# Tuning an antibody against a bacterial DUF4397 protein

The target is a bacterial protein containing a DUF4397 domain, and the sequence here may cover only that domain. The site combines a face of strands with neighboring loops, and the binder is an antibody Fv.

Target sequence: MTITQIKVTKADNELFLIASTARGSSELLHYKSGGNKPVDVTIYPSVILAPGTYSLTMVGVNWGGPSAYEVIVTEDDTDTPYSGGSSSGSVGVDWTQTISINI

Starting binder: VH: QVQLVQSGAEVKKPGASVKVSCKASGYTSTNEWIHWVRQAPGQGLEWMGTINLNSGKTNYAQKFQGRVSMTRDTSTSTVYMELSSLRYEDTAVYYCARRLPILFGGRIIGESSALGYWGQGTLVTVSS VL: QSVLTQPASVSGSPGQSITISCTGTSSNDGGIYLVSWYQQHPGKAPKLMIYEVSKRASGVSSRFSGSKSGNTASLTISGLQAEDEADYYCFSFTSNGERVFGGGTKLTVL

The predicted pose of the binder on its target:
């Protein structure tokens, strides 16, 4: 059994986390920037998902201006940061990251 | 009431090996990682590596690769850290520690990367 | 060598606020994530004070707070008291997953 957690520390402006198998996808998070408060969201996928291997897709959506995304995935004793963003102001998806995780 | 209880102080000669034990009690888990951290006199903390008490899987800091070996005994909930080819600079207090667990309904659902519980420390002195 | 830089010492008077910094190396993003802070009195094991940047461990006084800006984490102690005199360590992981402690900061209360 693997203990996995996903922590979001930046989402400027919007972040989707999607867990997928060959049989379909589950939305783990849809976060929209709601003001000036720091982003501090933690997801414990084992509360939501059956044990198994999932494709975790992270999608960052910018509303204009600079963007920044930071997701920290912990699997057992391994902590891995994923970050993205841009100093330019394109509206739309400007970050995607797909990884394999075990739950 | 998690407790980590370590073996007593050791005095060793250069070139020898030392094996320090750390017994985990109180809250138990099916996926428990025990970390080892040392501190030389007057110096800072240094992460050495970790072992899974349940699987025996290990991950060592690069500095200690080749000299450190971690093992466990699941029947006694005990982990061991062995450091070989001891040098005078290996004189230190050796701590075991575990990550802060996140509980939901009495079940561990996650763990912080922070080291929430610490053993009392084991002084290892390397002298001739 | 530590990739997390802390000042060697800081000092303050009782009742004051002080801040201890923890800065990742200059290599790109500094690699400072989910910082935790430990207090260590002489002869004692370290005690977890702050985890995940800003969360206080159970039983830790609200005088202790943590924050992060860019590649620098900060521990702030308000209402400084004599018992706060100790060594303080930050702990994090780098972008390649290596776990590391900062070099430590001796806090003196004058």
């Amino acid at each position: 059994m693997t203990i996995t957690q996903i922590k979001v520390t930046k989402a400027d402006n919007e972040l989707f986390l999607i867990a997928s198998t060959a049989r379909g996808s589950s939305e783990l998070l849809h976060y929209k920037s709601g003001g000036n408060k720091p982003v501090d969201v933690t997801i414990y996928p084992s509360v939501i998902l059956a044990p198994g291997t999932y494709s975790l897709t992270m999608v960052g959506v910018n509303w204009g201006g600079p963007s920044a995304y930071e997701v920290i995935v912990t699997e057992d004793d391994t902590d891995t940061p994923y970050s993205g963003g841009s100093s330019s102001g394109s509206v739309g998806v400007d970050w995607t990251q797909t990884i394999s995780i075990n739950i | 009431q998690v407790q980590l209880v370590q073996s007593g102080a050791e005095v060793k000669k250069p070139g020898a090996s030392v094996k320090v034990s750390c017994k985990a009690s109180g809250y138990t888990s099916t996926n428990e990682w025990i970390h080892w951290v040392r501190q030389a006199p007057g110096q800072g903390l240094e992460w050495m590596g970790t072992i899974n008490l349940n699987s025996g899987k290990t991950n060592y800091a690069q500095k200690f690769q080749g000299r450190v070996s971690m093992t466990r005994d699941t029947s006694t909930s005990t982990v061991y850290m062995e450091l070989s080819s001891l040098r005078y600079e290996d004189t230190a207090v050796y701590y075991c520690a575990r990550r802060l667990p996140i509980l939901f309904g009495g079940r561990i659902i996650g763990e912080s990367s922070a080291l929430g519980y610490w053993g009392q420390g084991t002084l290892v002195t390397v002298s001739s | 060598q530590s990739v997390l830089t802390q000042p060697a010492s800081v000092s303050g008077s009782p009742g004051q606020s002080i801040t201890i910094s923890c800065t990742g190396t200059s290599s790109n993003d500094g690699g400072i994530y989910l910082v935790s802070w430990y207090q260590q009195h002489p002869g004692k094991a370290p005690k977890l004070m702050i985890y995940e940047v800003s969360k206080r461990a159970s039983g830790v006084s609200s005088r202790f707070s943590g924050s992060k800006s860019g590649n620098t984490a900060s521990l702030t102690i308000s209402g400084l008291q004599a018992e706060d005199e100790a060594d303080y360590y930050c702990f994090s992981f780098t972008s390649n997953g290596e776990r590391v402690f900062g070099g430590g900061t001796k806090l003196t209360v004058l």

The site's strands carry Gln5, Lys7, Thr42, Glu70, Ile72, Asp79 and Pro81, while its loops include Met1, Ile3, Asp40, Tyr44, Asp76 and Asp77. Binder residues are labelled HC (heavy chain) or LC (light chain), and unlabelled residues belong to the target. Numbering runs sequentially along each chain.

Every structure and binding outcome here is computed, and none is measured. Each variant is compared with the parent sequence, meaning the best design so far.

## 1. HC Trp33→Tyr and LC Phe93→Tyr

HC Trp33, in CDR-H1, rests against Asp76 and Asp77. LC Phe93, in CDR-L3, lies against Ile72, Asp79 and Pro81.

Basically, the pair pushes predicted binding downward, and the parent sequence stays. No reliable bound structure emerges. An added hydroxyl may fit poorly where LC Phe93 sits, but either edit could be responsible.

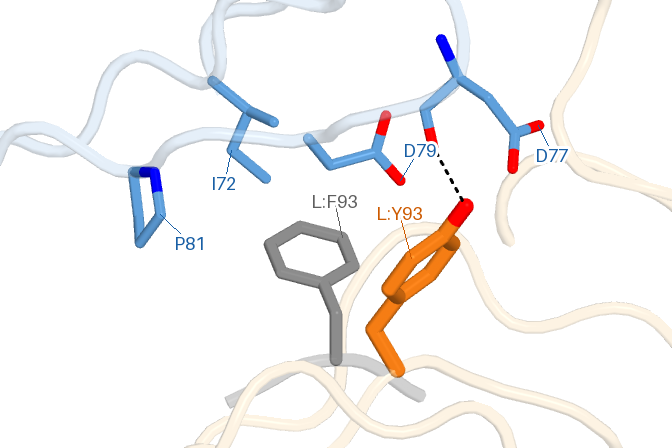
LC Phe93→Tyr near Ile72, Asp77, Asp79 and Pro81, with the old side chain gray, the new one orange and target residues blue. Throughout, dashed lines are the polar contacts of just the one model drawn; some don't hold up in repeat predictions, and the text doesn't count them.

## 2. LC Leu34→Phe and LC Phe93→Tyr

LC Leu34, in CDR-L1, touches Lys7 and Ile72. Its edit accompanies the same tyrosine substitution beside Ile72, Asp79 and Pro81.

In this binder, the edits sharply reduce predicted binding and are discarded. The docking is uncertain. Both enlarge side chains that meet Ile72, so crowding is plausible. LC Phe93→Tyr now features in two setbacks, though never alone.

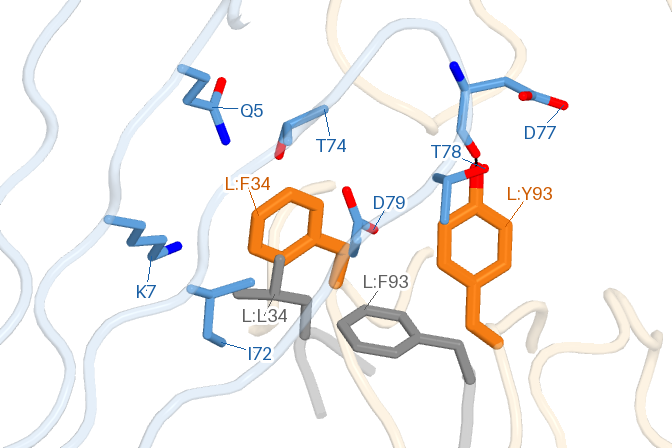
LC Leu34→Phe and LC Phe93→Tyr with Gln5, Lys7, Ile72, Thr74 and Asp77 through Asp79.

## 3. LC Lys55→Glu and LC Arg99→Gln

LC Lys55, in CDR-L2, forms a salt bridge with Asp40 and sits near the like-charged Lys7. LC Arg99, in CDR-L3, hydrogen-bonds to the Asp77 backbone and pairs with Asp79.

With these edits, the binder is expected to bind much less avidly, so neither is kept. The model cannot place it dependably. Removing two positive charges that face aspartates, and making one negative, is a likely cause.

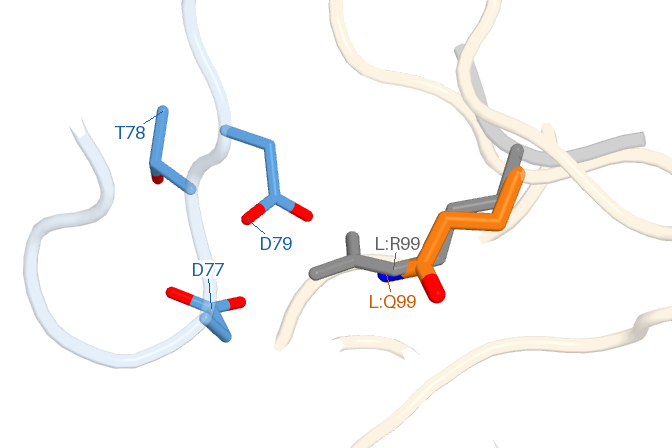
LC Arg99→Gln, laid onto the earlier design's pose, with Asp77, Thr78 and Asp79.

## 4. HC Thr50→Ala

HC Thr50, in CDR-H2, presses against Asp77.

The edited binder is predicted to bind more readily and becomes the parent sequence. The alanine only grazes Asp77, while HC Trp33 gains a hydrogen bond to Asp76 and HC Arg99 a salt bridge with Asp79. The smaller side chain probably lets the acidic loop settle closer to its partners. Trimming one contact can make room for better ones.

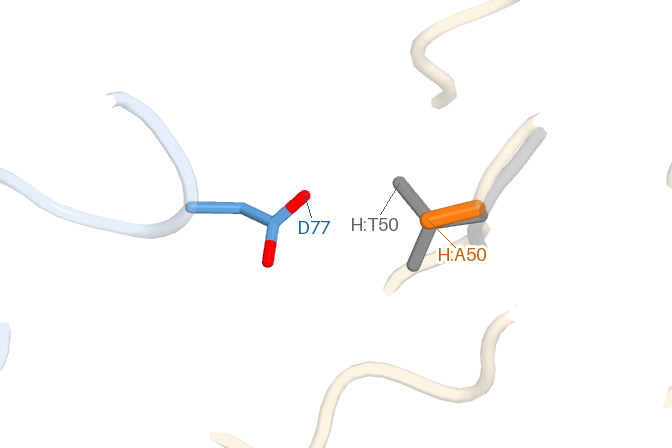
HC Thr50→Ala beside Asp77.

## 5. HC Asn31→Asp and LC Glu52→Tyr

HC Asn31, in CDR-H1, touches Ile3 and hydrogen-bonds to Asp76. LC Glu52, in CDR-L2, forms a salt bridge with Lys7, although it also lies near the acidic Asp40.

For this pair, the model expects binding to fall steeply, and the parent sequence is unchanged. No trustworthy complex results. The aspartate may repel Asp76, and tyrosine cannot form the salt bridge with Lys7, but their shares of the loss are unknown.

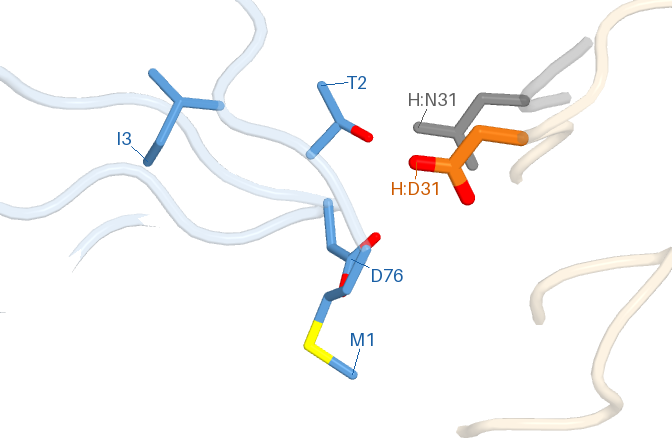
HC Asn31→Asp with Met1, Thr2, Ile3 and Asp76.

## 6. LC Lys55→Asn and LC Arg99→Tyr

LC Lys55 still pairs with Asp40. LC Arg99 now forms salt bridges with both Asp77 and Asp79, alongside its backbone hydrogen bond.

Versus the parent sequence, this variant is predicted to be far weaker, and it is dropped. Its binding geometry is unresolved. Both replacements are neutral, which suggests that losing these positive charges is costly even without adding an acid.

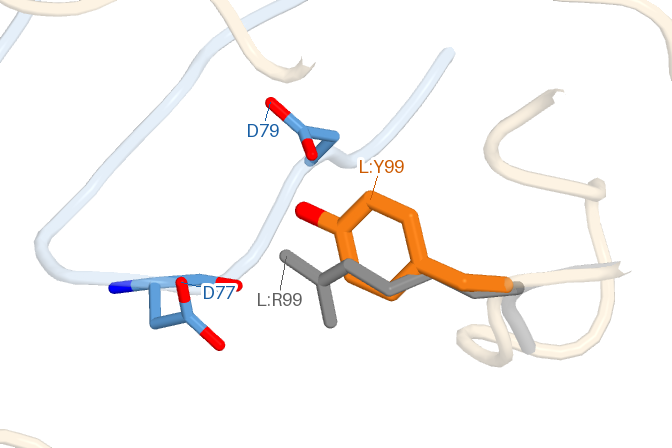
LC Arg99→Tyr, laid onto the earlier design's pose, with Asp77 and Asp79.

## 7. HC Lys57→Arg

HC Lys57, in CDR-H2, makes a salt bridge with Asp76.

Basically, the edit leaves predicted binding about where it was, so lysine stays. Arginine makes the same salt bridge, and either positive side chain appears adequate here.

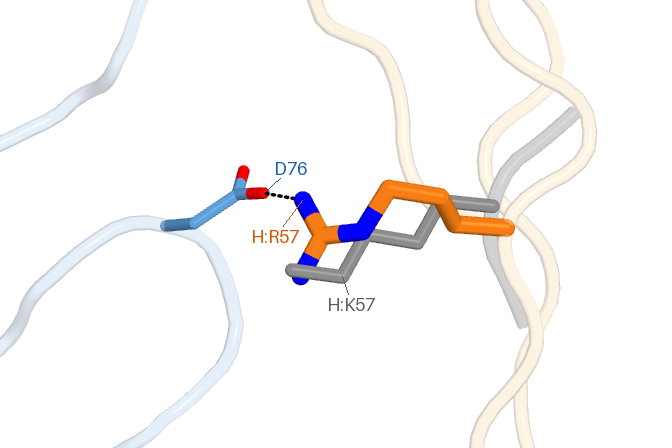
HC Lys57→Arg beside Asp76.

## 8. HC Ser113→Leu and LC Gly97→Pro

HC Ser113, in CDR-H3, and LC Gly97, in CDR-L3, each just brush Asp79.

In this binder, the edits reduce modelled binding and are not retained. Leucine still grazes Asp79, and proline lightly touches Thr78. Elsewhere, hydrogen bonds vanish between HC Trp33 and Asp76, and between the HC Glu111 backbone and Gln5. The added bulk or proline's rigidity may shift the loops without a compensating contact.

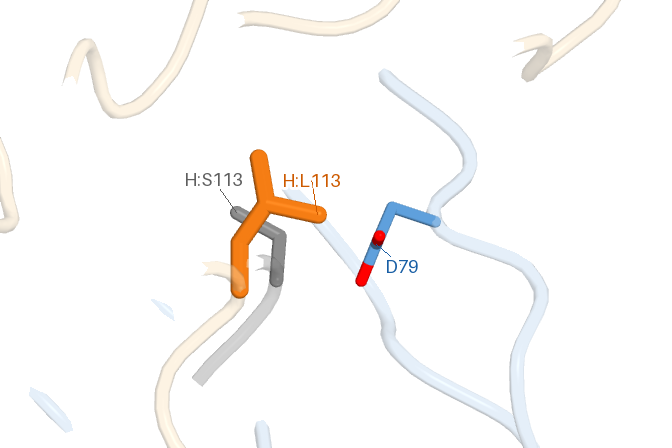
HC Ser113→Leu beside Asp79.

## 9. HC Gly110→Ser and LC Arg99→Lys

HC Gly110, in CDR-H3, makes only glancing contact with Ile3, Gln5 and Tyr44. LC Arg99 engages Asp77 and Asp79.

With these edits, the binder is expected to bind more avidly, and the variant becomes the parent sequence. Serine hydrogen-bonds to Gln5 and rests against Tyr44, while lysine preserves both salt bridges and the Asp77 backbone bond. HC Trp33 loses its bond to Asp76, and HC Ile102 its contact with Tyr44. The serine's new contacts may outweigh those losses, though neither edit is tested alone.

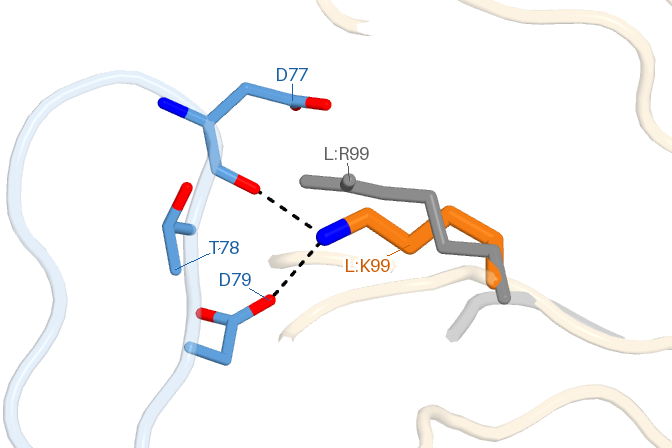
LC Arg99→Lys with Asp77, Thr78 and Asp79.

## 10. HC Ser110→Asn and LC Leu34→Phe

HC Ser110 contacts Gln5 and Tyr44, and LC Leu34 sits against Ile72.

The edited binder is predicted to bind far less readily and is set aside. No convincing docked arrangement appears. Either larger side chain could crowd the strand face. This is a second large drop involving LC Leu34→Phe, again with a companion edit.

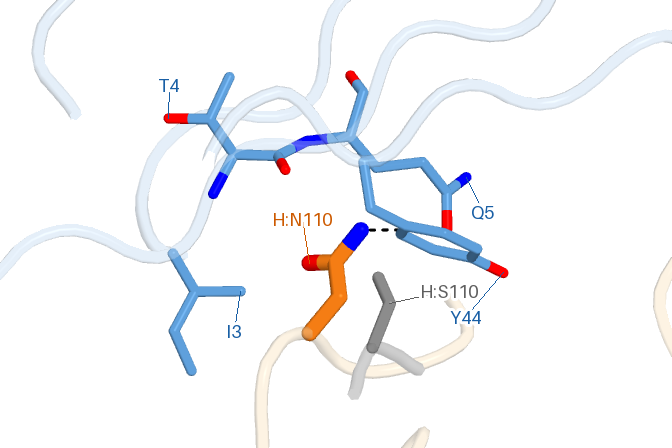
HC Ser110→Asn with Ile3, Thr4, Gln5 and Tyr44.

## 11. LC Glu52→Ala

LC Glu52 has both an attractive neighbor, Lys7, and a repulsive one, Asp40.

For this edit, the model expects binding to fall, so glutamate stays. Alanine makes no lasting target contact. The salt bridge is apparently worth more than relief from the repulsion, which also fits the drop when tyrosine occupies this position.

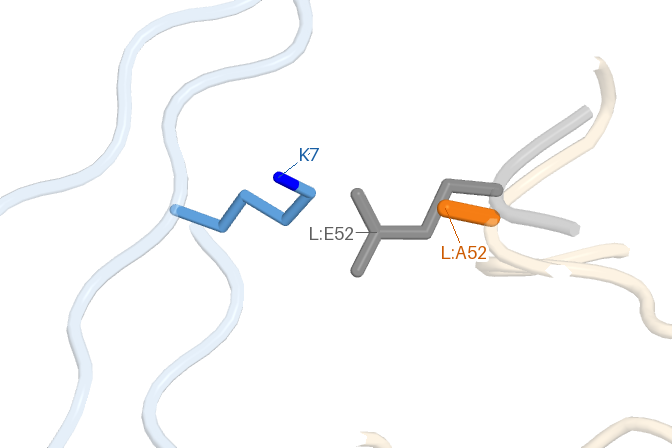
LC Glu52→Ala near Lys7.

## 12. HC Thr30→Pro, HC Ser55→Arg and HC Pro101→Leu

These positions lie in CDR-H1, CDR-H2 and CDR-H3, respectively. None of the old residues touches the target consistently.

Versus the parent sequence, this variant is predicted to be the stronger binder, and all three edits carry forward. HC Arg55 hydrogen-bonds to the Met1 backbone and forms a salt bridge with Asp76, while the proline and leucine make no stable contact. New hydrogen bonds also link HC Arg99 to the Asp77 backbone, HC Ser110 to Thr42, and the HC Glu111 backbone to Lys7. The arginine offers the most direct explanation, but the other edits may help by reshaping their loops.

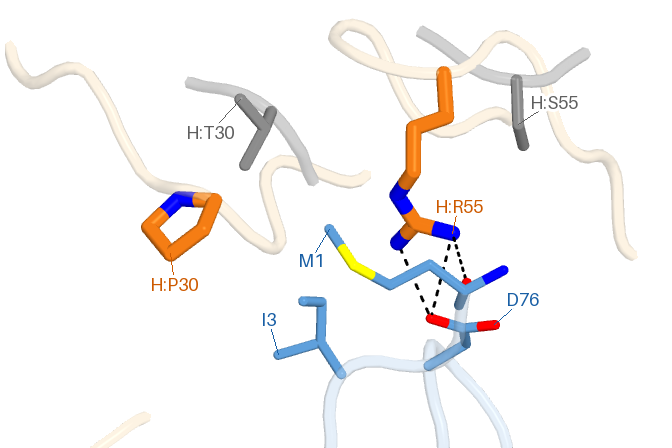
HC Ser55→Arg and HC Thr30→Pro with Met1, Ile3 and Asp76.

## 13. HC Trp33→Tyr and LC Ser95→Asn

HC Trp33 lies against Asp76 and Asp77. LC Ser95, in CDR-L3, skims Thr80 and Pro81.

Basically, the pair pushes predicted binding upward and gives a new parent sequence. Both replacements keep their predecessors' contacts, and LC Tyr33 gains contact with Ile72. These small differences do not clearly explain the gain. Tyrosine is evidently tolerated at HC position 33 here, which casts more suspicion on LC Phe93→Tyr in the first variant, although the background has changed.

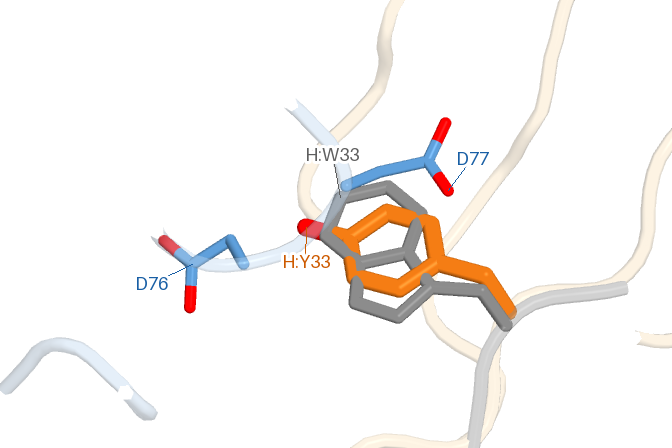
HC Trp33→Tyr with Asp76 and Asp77.

## 14. HC Asn31→Trp, HC Tyr33→Glu and HC Asn59→Ser

HC Asn31 touches Ile3 and hydrogen-bonds to the Asp76 backbone. HC Tyr33 rests on Asp76 and Asp77, and HC Asn59, in CDR-H2, hydrogen-bonds to Asp77.

In this binder, the edits greatly reduce predicted binding, and none is kept. The model finds no dependable fit. Tryptophan may be too bulky, glutamate may repel the aspartates, and serine may be too short to reach Asp77. These effects cannot be separated.

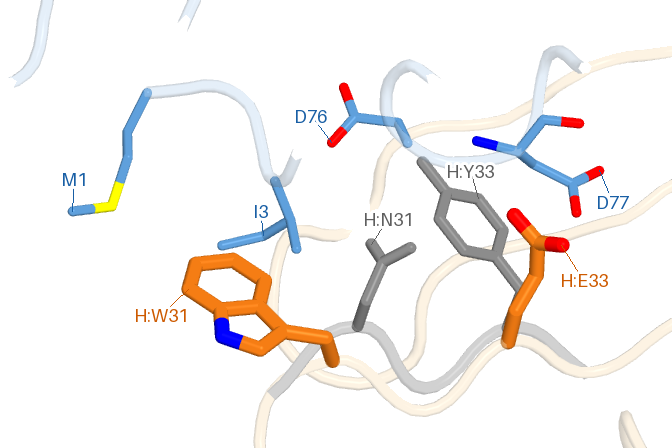
HC Asn31→Trp and HC Tyr33→Glu, laid onto the earlier design's pose, with Met1, Ile3, Asp76 and Asp77.

## The resulting design

Variant 13 is the best overall, with a confidently modelled interface and far stronger predicted binding than the start. It carries HC Thr30→Pro, HC Trp33→Tyr, HC Thr50→Ala, HC Ser55→Arg, HC Pro101→Leu, HC Gly110→Ser, LC Ser95→Asn and LC Arg99→Lys.

Final binder: VH: QVQLVQSGAEVKKPGASVKVSCKASGYTSPNEYIHWVRQAPGQGLEWMGAINLNRGKTNYAQKFQGRVSMTRDTSTSTVYMELSSLRYEDTAVYYCARRLLILFGGRIISESSALGYWGQGTLVTVSS VL: QSVLTQPASVSGSPGQSITISCTGTSSNDGGIYLVSWYQQHPGKAPKLMIYEVSKRASGVSSRFSGSKSGNTASLTISGLQAEDEADYYCFSFTNNGEKVFGGGTKLTVL

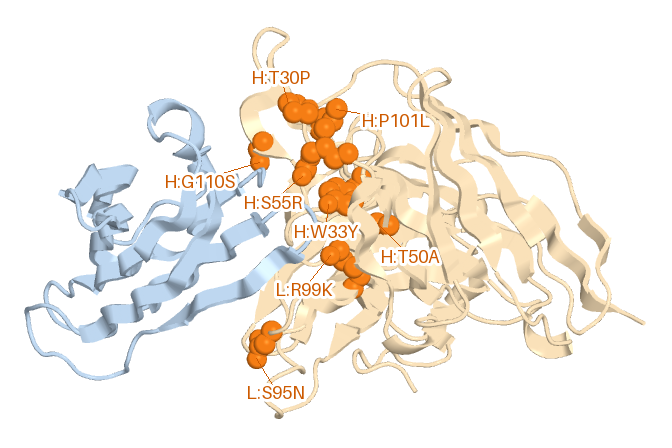
The whole final complex, with the target pale blue, the binder pale orange and side chains that differ from the start as orange spheres.

## What this target wants

The predictions favor positive and polar partners around Asp76, Asp77 and Asp79. HC Arg55 and HC Lys57 pair with Asp76, while HC Arg99 and LC Lys99 each engage Asp77 and Asp79. HC Asn31, HC His35 and HC Asn59 add hydrogen bonds. An aromatic ring suits HC position 33, and a small alanine suits HC position 50.

Across the strands and adjoining loops, the models favor LC Glu52 opposite Lys7 and LC Lys55 opposite Asp40. The compact HC Ser110 ends up hydrogen-bonded to Lys7 and Thr42, and the HC Glu111 backbone to Gln5, Lys7 and Tyr44. LC Tyr33, LC Leu34 and LC Phe93 supply hydrophobic contact around Ile72 and Pro81.

The predictions argue against removing salt bridges, placing acids beside the acidic loop, or adding bulk near Ile72 or beyond serine at HC position 110. Apart from the loss of LC Glu52, these cautions rest on combined edits, so they are less certain for any single position.